Point mutations in a minibinder against a Lentzea anti-anti-sigma factor

The binder covers a surface of the Lentzea anti-anti-sigma factor where two helices form a largely nonpolar patch, bordered by loops that carry aromatic and charged side chains. The binder is a 63-residue miniprotein that meets this surface with two helices of its own. All structures and effects on binding described here come from a structure prediction model, and are best read as plausible estimates rather than measurements.

Target sequence: MSRQSDGGVSVLTARAVDHDGIAVVVVSGEIDRITENSPLDEAFFAVRQSPAGLVIDLDGVTFFGSAGINMLVAVRREAASAGVPFAVVAETRLVLRPLEVSGVDALLSVHPALPDALAALRSAQPSPR

Starting binder: SPEEEDAIQQLLLEVLMKAFQANFDMARAAGDEEYRRRYEGELVQLHREYREHLAQIARRAAQ

The two are predicted to dock like this:
Amino acid sequence: MSRQSDGGVSVLTARAVDHDGIAVVVVSGEIDRITENSPLDEAFFAVRQSPAGLVIDLDGVTFFGSAGINMLVAVRREAASAGVPFAVVAETRLVLRPLEVSGVDALLSVHPALPDALAALRSAQPSPR
Amino acid sequence: SPEEEDAIQQLLLEVLMKAFQANFDMARAAGDEEYRRRYEGELVQLHREYREHLAQIARRAAQ
């Protein structure tokens, strides 16, 4: 009757939640070459809904491979192309260190907590077109 | 331009190698053998990609 272990299939979850028109993609688990498409696809889907902004929240990430930086750069390009302001939440050293050493943090709007990221996006709201 | 895209990709690979060297060093210092091994694997792959990228640039320049 009982199923065997569910572990070993997925080590990452990514899902979008709405914060007053800003899409927040909450990522938990390990980002590597196998799992990178989940948060990438979620962020791209969110951008295509024309949100007021996009946040990727990495506070729940437990491994941040090079695919993670590649994903953030790709999302940055997609958001910029769509006119969507983009910010990242990251506080752990395993995420912040590679961003800082690589200088990629200078290309991103990185904040230690979600309220900080939301405040930054609201002050950068796009002008009426 | 293709030359600008090649340069951007080369720079990204260079900064990724630097960043994941930092992650490897941190895991080693913390005695975190699982993460040390995983970051070492990332570095091996990044160096391979870097060499392949440089070879691709050289082949295009010869055409």

In the starting design, binder helix 1 lays V15, L16, A19, F20, A22 and N23 across a patch that includes target I69, P98, V101 and S102. On helix 2, Y35, Y39, E42 and L46 follow the target segment from T62 to S66, while R38 and E49 form salt bridges with target E30 and R33, respectively. Each variant is made from, and compared with, the best design so far, called the current lead. All mutations are in the binder.

N23T is predicted to improve binding and gives a new lead. On helix 1, the asparagine rests against target P98, whereas the threonine only grazes target R97 and P98. Removing a polar amide from beside the proline ring may help, but the contacts themselves do not explain the gain.

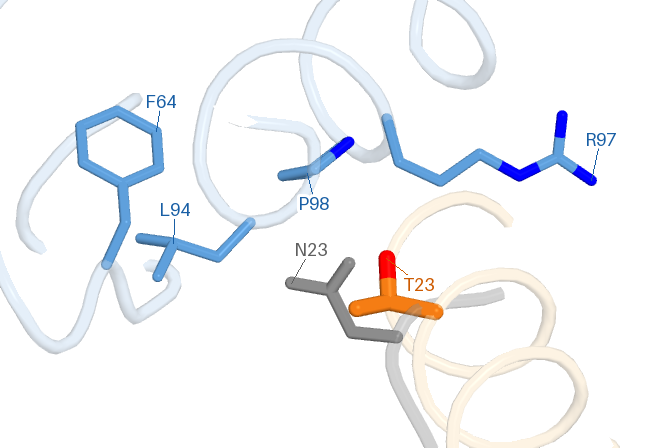
N23T near target F64, L94, R97 and P98, with the old side chain in gray, the new one in orange and target residues in blue. Only one of the repeated predictions is pictured each time, with dashes for its possible hydrogen bonds; the text counts only contacts that most of the models share.

With L46W, predicted binding is greatly reduced. The leucine on helix 2 lies against target S66, and with tryptophan in its place the binder can no longer be positioned reliably on the target. The indole is probably too bulky for a site so close to the target helix. L46 is retained.

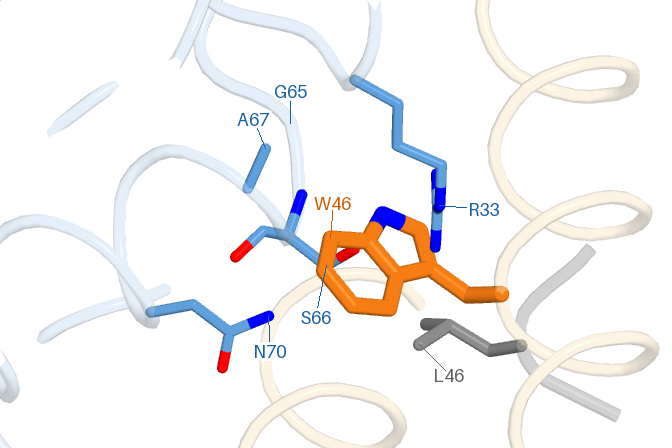
L46W, overlaid on the earlier design's pose, with target R33, S66 and N70.

Together, A19V and E49R are predicted to impair binding severely, and neither is kept. In the current lead, A19 nestles against target P98, V101 and S102, and E49 pairs with target R33. The variant has no dependable binding mode. A branched valine could crowd the first site and an arginine could repel target R33, but the two effects cannot be separated.

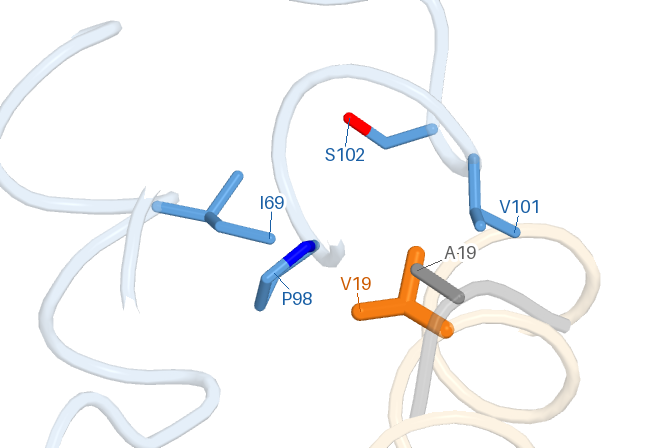
A19V with target I69, P98, V101 and S102.

The variant carrying L12S and R38W shows a large fall in predicted binding and is set aside. Binder L12 only brushes target N70, while R38 forms a salt bridge with target E30 and lies against target F63. No convincing complex is obtained after mutation. Loss of the charge pair is a plausible cause, although the serine may also contribute.

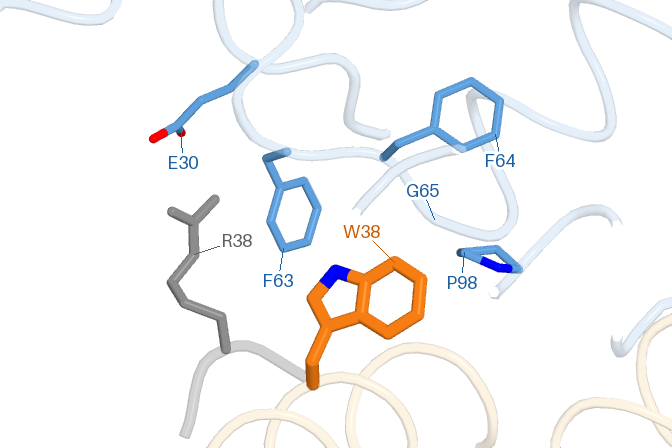
R38W with target E30, F63 and F64.

When R38Y is combined with Q45D, predicted binding is sharply reduced, so the current lead stands. The mutations replace the arginine that engages target E30 and F63 and a glutamine that leans on target R33, and the placement of the binder becomes uncertain. Like tryptophan, tyrosine cannot offer target E30 a positive charge, which suggests position 38 as the source of the loss without proving it.

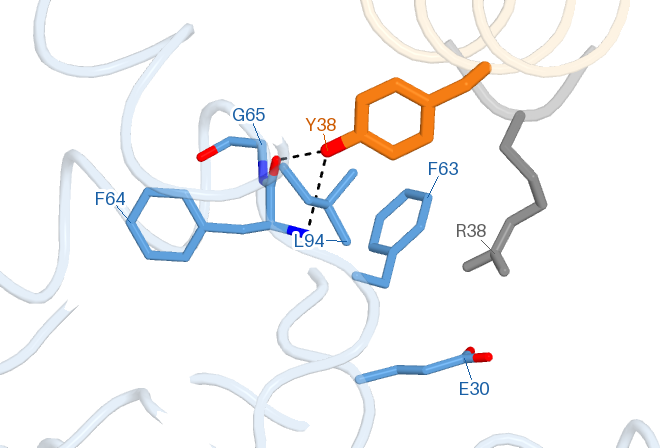
R38Y with target E30, F63 and G65.

Pairing L16M with Q45D is predicted to improve binding, and both mutations are carried forward. Methionine keeps the leucine's contacts with target S66 and I69 and extends to target N70. Aspartate turns a simple contact with target R33 into a salt bridge, and elsewhere binder Y39 gains a hydrogen bond to the backbone of target F64. Either mutation could supply the gain. That Q45D is accommodated here casts further suspicion on R38Y in the preceding variant.

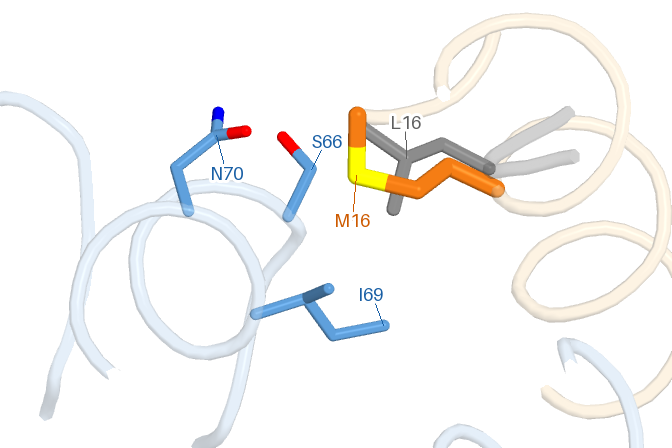
L16M with target S66, I69 and N70.

Predicted binding is improved by V15G, which joins the current lead. The valine sits against target S102, whereas glycine makes only marginal contact with target V101 and S102, and binder A22 loses its contact with target V101. These losses do not account for a better outcome, and glycine usually destabilizes a helix. One possibility is that removing the side chain lets helix 1 settle differently.

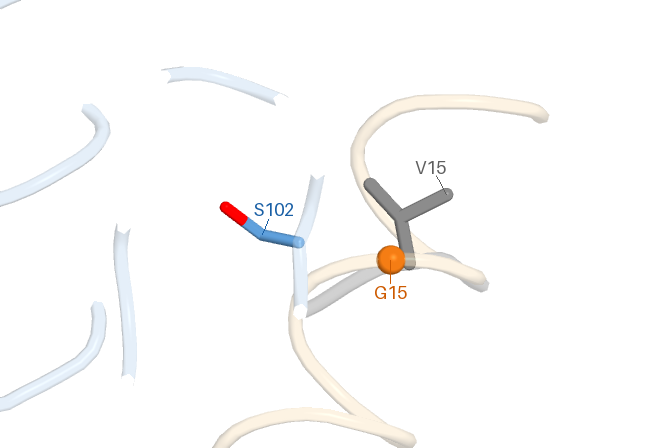
V15G beside target S102.

The reversion M16L is predicted to impair binding strongly. Leucine now touches only target I69, giving up the methionine's contacts with target S66 and N70, although binder D45 gains some packing against target R33. This variant isolates position 16 and suggests that, in the present background, the longer and more flexible methionine follows the target helix better. M16 stays.

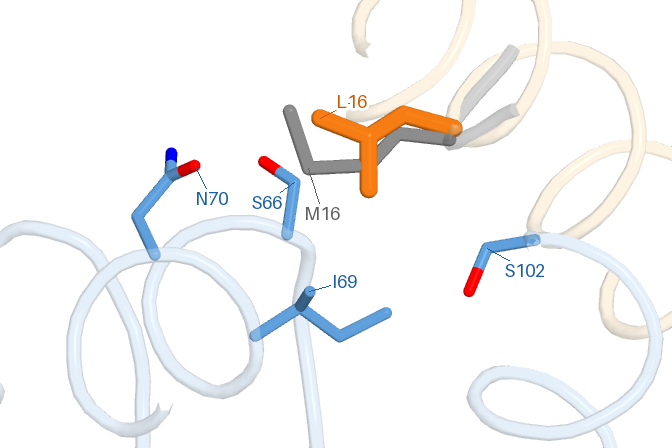
M16L with target S66, I69, N70 and S102.

L12K greatly reduces predicted binding and is not adopted. The leucine lies at the fringe of target I69, N70, V73 and V104. Lysine makes more definite contacts, hydrogen bonding to target N70 and resting on V73, while binder Y39 loses its bond to the backbone of target F64. The cost of placing a charge beside mostly nonpolar residues may outweigh the new hydrogen bond.

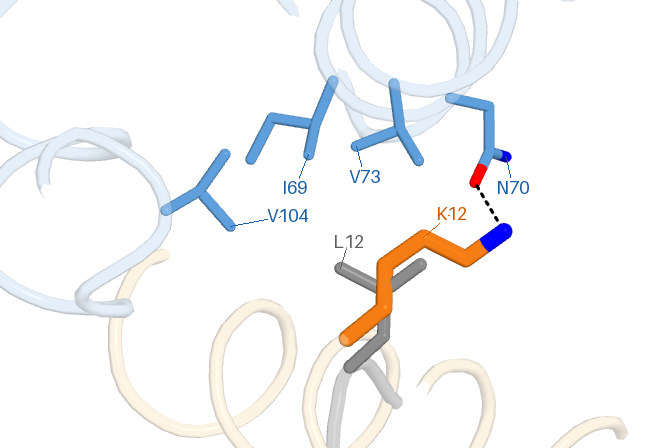
L12K with target I69, N70, V73 and V104.

For R38Y with Y39M, predicted binding is much reduced, and both original residues remain. In the current lead, both side chains lie against target F63, with R38 bridging to target E30 and D32 and Y39 bonding to the backbone of target F64. The variant cannot be placed with confidence. Each replacement of R38 has accompanied a large loss, consistent with a need for its charge, though always alongside a second mutation.

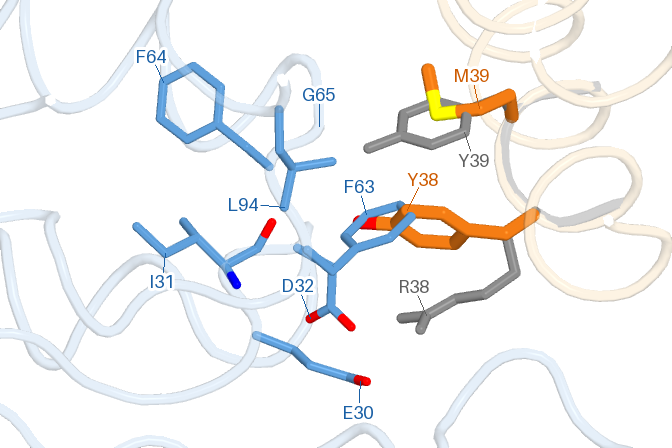
R38Y and Y39M, overlaid on the earlier design's pose, with target E30, D32, F63 and F64.

G15N and K18F together are predicted to impair binding substantially, leaving the current lead in place. Asparagine contacts target S102 and hydrogen bonds to its backbone, and phenylalanine rests on target V101 as the lysine does. Binder L12 gains a contact with target V73, while Y39 loses its bond to target F64. The contacts give no clear reason for so large a loss. A preference for minimal bulk at position 15 would fit both this result and V15G, but K18F may share responsibility.

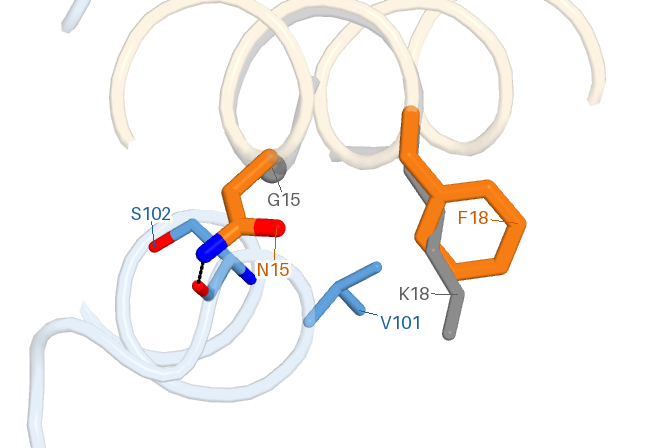
G15N and K18F with target V101 and S102.

With T23M, predicted binding is improved, and the variant becomes the current lead. Threonine scarcely reaches target P98, whereas methionine lies against target L94, R97 and P98. Its flexible nonpolar chain probably suits the leucine, the proline ring and the aliphatic stem of the arginine. The gain comes despite loss of the hydrogen bond between binder Y39 and target F64, so that bond appears dispensable.

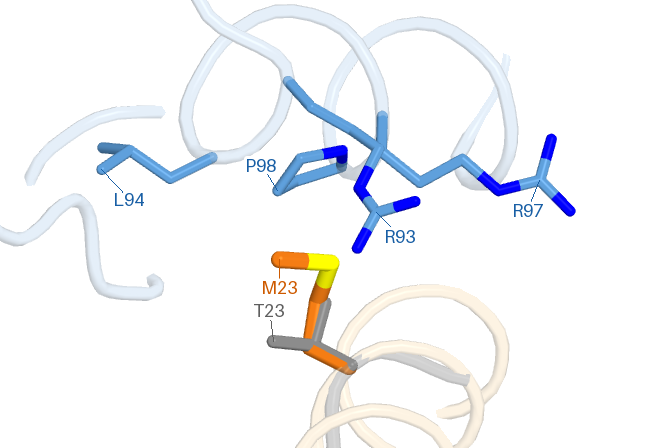
T23M with target R93, L94, R97 and P98.

L46Y is predicted to impair binding severely and is dropped. The tyrosine finds no stable contact to replace that between the leucine and target S66, and on the other binder helix F20 loses contact with target F64. Taken with L46W, this suggests that a large aromatic ring fits poorly here and disturbs the seating of the binder beyond the mutated site.

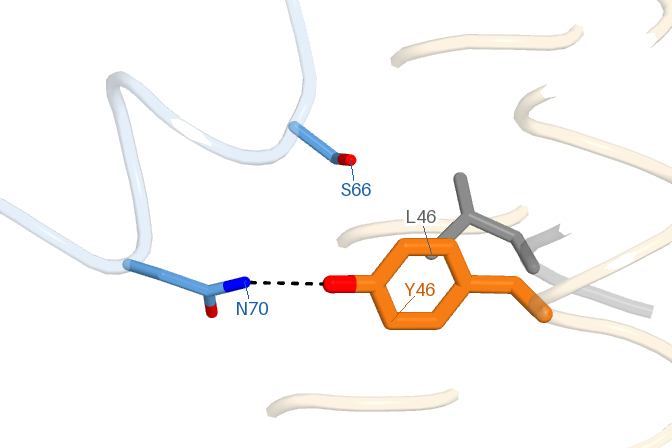
L46Y with target S66 and N70.

Combining A19L with D45N lowers predicted binding by a wide margin, and neither is retained. The mutations enlarge the alanine that faces target P98, V101 and S102 and neutralize the aspartate paired with target R33. No reliable arrangement of the complex results. Crowding at position 19 would agree with the A19V variant, but the missing salt bridge could matter as well.

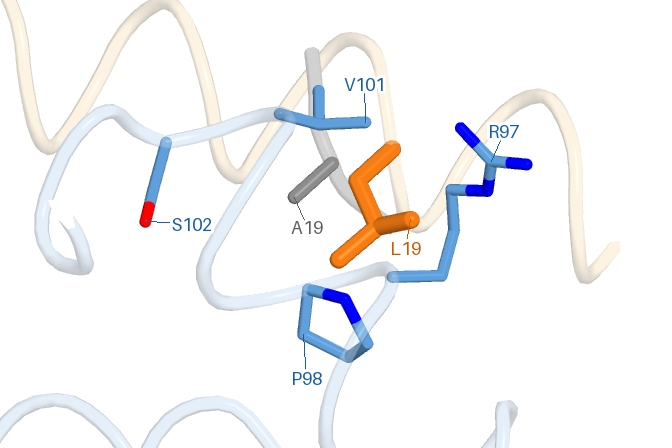
A19L with target R97, P98, V101 and S102.

Predicted binding is essentially unchanged by M26Q, so the current lead keeps M26. Methionine makes only glancing contact with target R93, and glutamine instead forms a hydrogen bond with target R97. At the rim of an interface, where water competes for polar groups, such a bond may bring little net benefit.

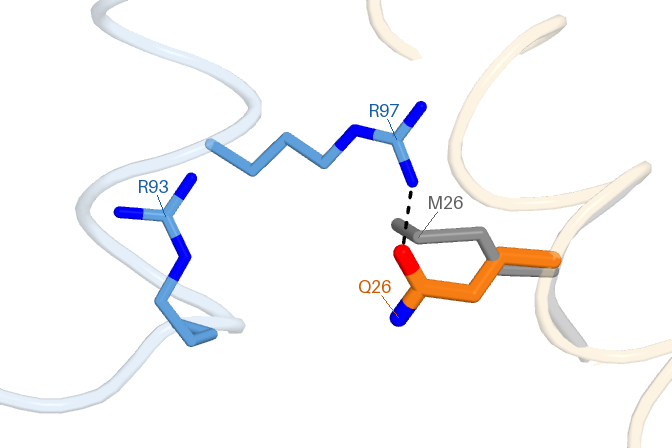
M26Q with target R93 and R97.

M23Y causes a large drop in predicted binding and is not carried forward. Tyrosine still contacts target R97 and P98 and adds a hydrogen bond to the backbone of target R93. However, the contact with target L94 disappears, as does that between binder A19 and target S102. The rigid ring may displace helix 1 where methionine can bend to fit the surface.

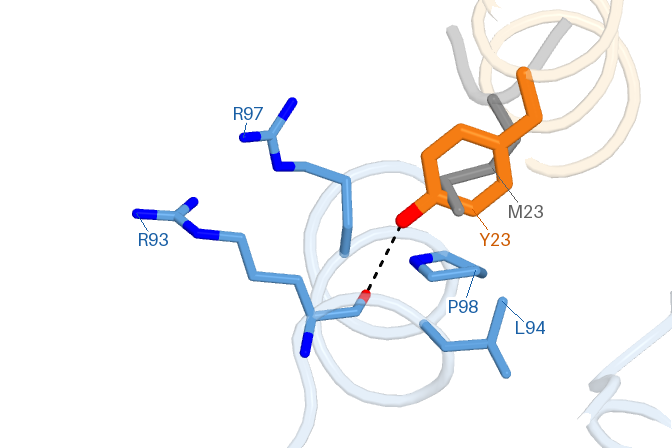
M23Y with target R93, L94, R97 and P98.

The variant with A19F and L46G is predicted to bind far more weakly than the current lead. It puts a large ring where alanine meets target P98, V101 and S102, and removes the leucine side chain that touches target S66. Its position on the target is unresolved. A clash at position 19 seems likely, and glycine could also loosen helix 2. Neither mutation is kept.

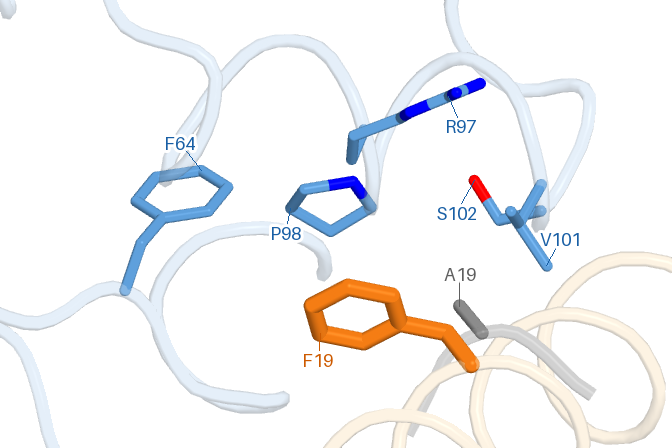
A19F with target F64, P98, V101 and S102.

K18R with M26D leaves predicted binding about the same, and the current lead is retained. Position 18 stays peripheral, with lysine skimming target V101 and arginine skimming V101 and S102. Aspartate replaces the methionine's faint contact with salt bridges to target R93 and R97. As with M26Q, added polar contacts at this edge bring no evident gain, perhaps because the arginines are already well solvated.

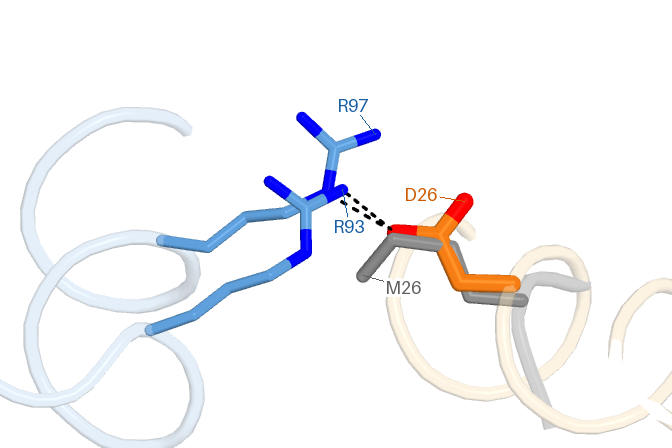
M26D with target R93 and R97.

The best design overall is the lead established by T23M. It differs from the start by V15G, L16M, N23M and Q45D, its predicted binding is greatly improved, and its interface is modelled with confidence.

Final binder: SPEEEDAIQQLLLEGMMKAFQAMFDMARAAGDEEYRRRYEGELVDLHREYREHLAQIARRAAQ

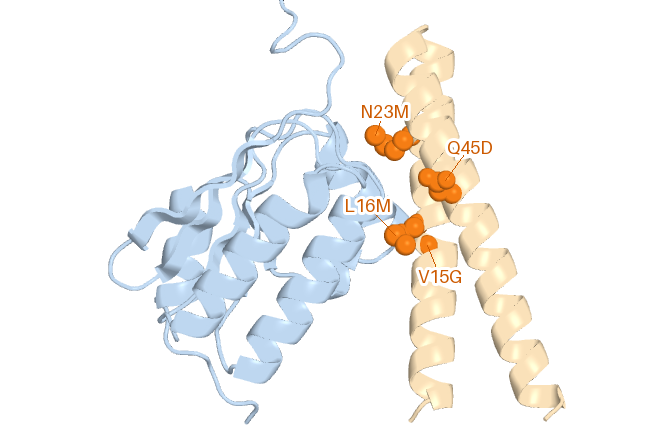
The whole final complex, with the target in pale blue, the binder in pale orange and the side chains that differ from the start as orange spheres.

On binder helix 1, the predictions favor flexible nonpolar side chains combined with very small residues. Methionine is preferred at position 16, against target S66, I69 and N70, and at position 23, against target L94, R97 and P98. Facing target V101 and S102, glycine is favored at position 15 and alanine at 19, although larger residues at 19 appear only in double mutants. Binder F20, which spans target F64 to S66, I69 and P98, and A22, beside target V101, complete this face but are never varied.

On helix 2, the favored design matches the charges of the target loops, with R38 against target E30 and D32, and D45 and E49 against target R33. The evidence for each of these comes from paired mutations. Binder Y35 and Y39 lie against target F63, Y35 and E42 hydrogen bond to target T62 and S66, respectively, and a medium-sized aliphatic residue, L46, adjoins target S66. The predictions argue against aromatic rings at binder positions 23 and 46, lysine at 12 and, less directly, added bulk at 15 or 19 and loss of the arginine at 38. Extra polar contacts at the rim earn little in these models, which favor a close nonpolar fit flanked by complementary charges at the target loops.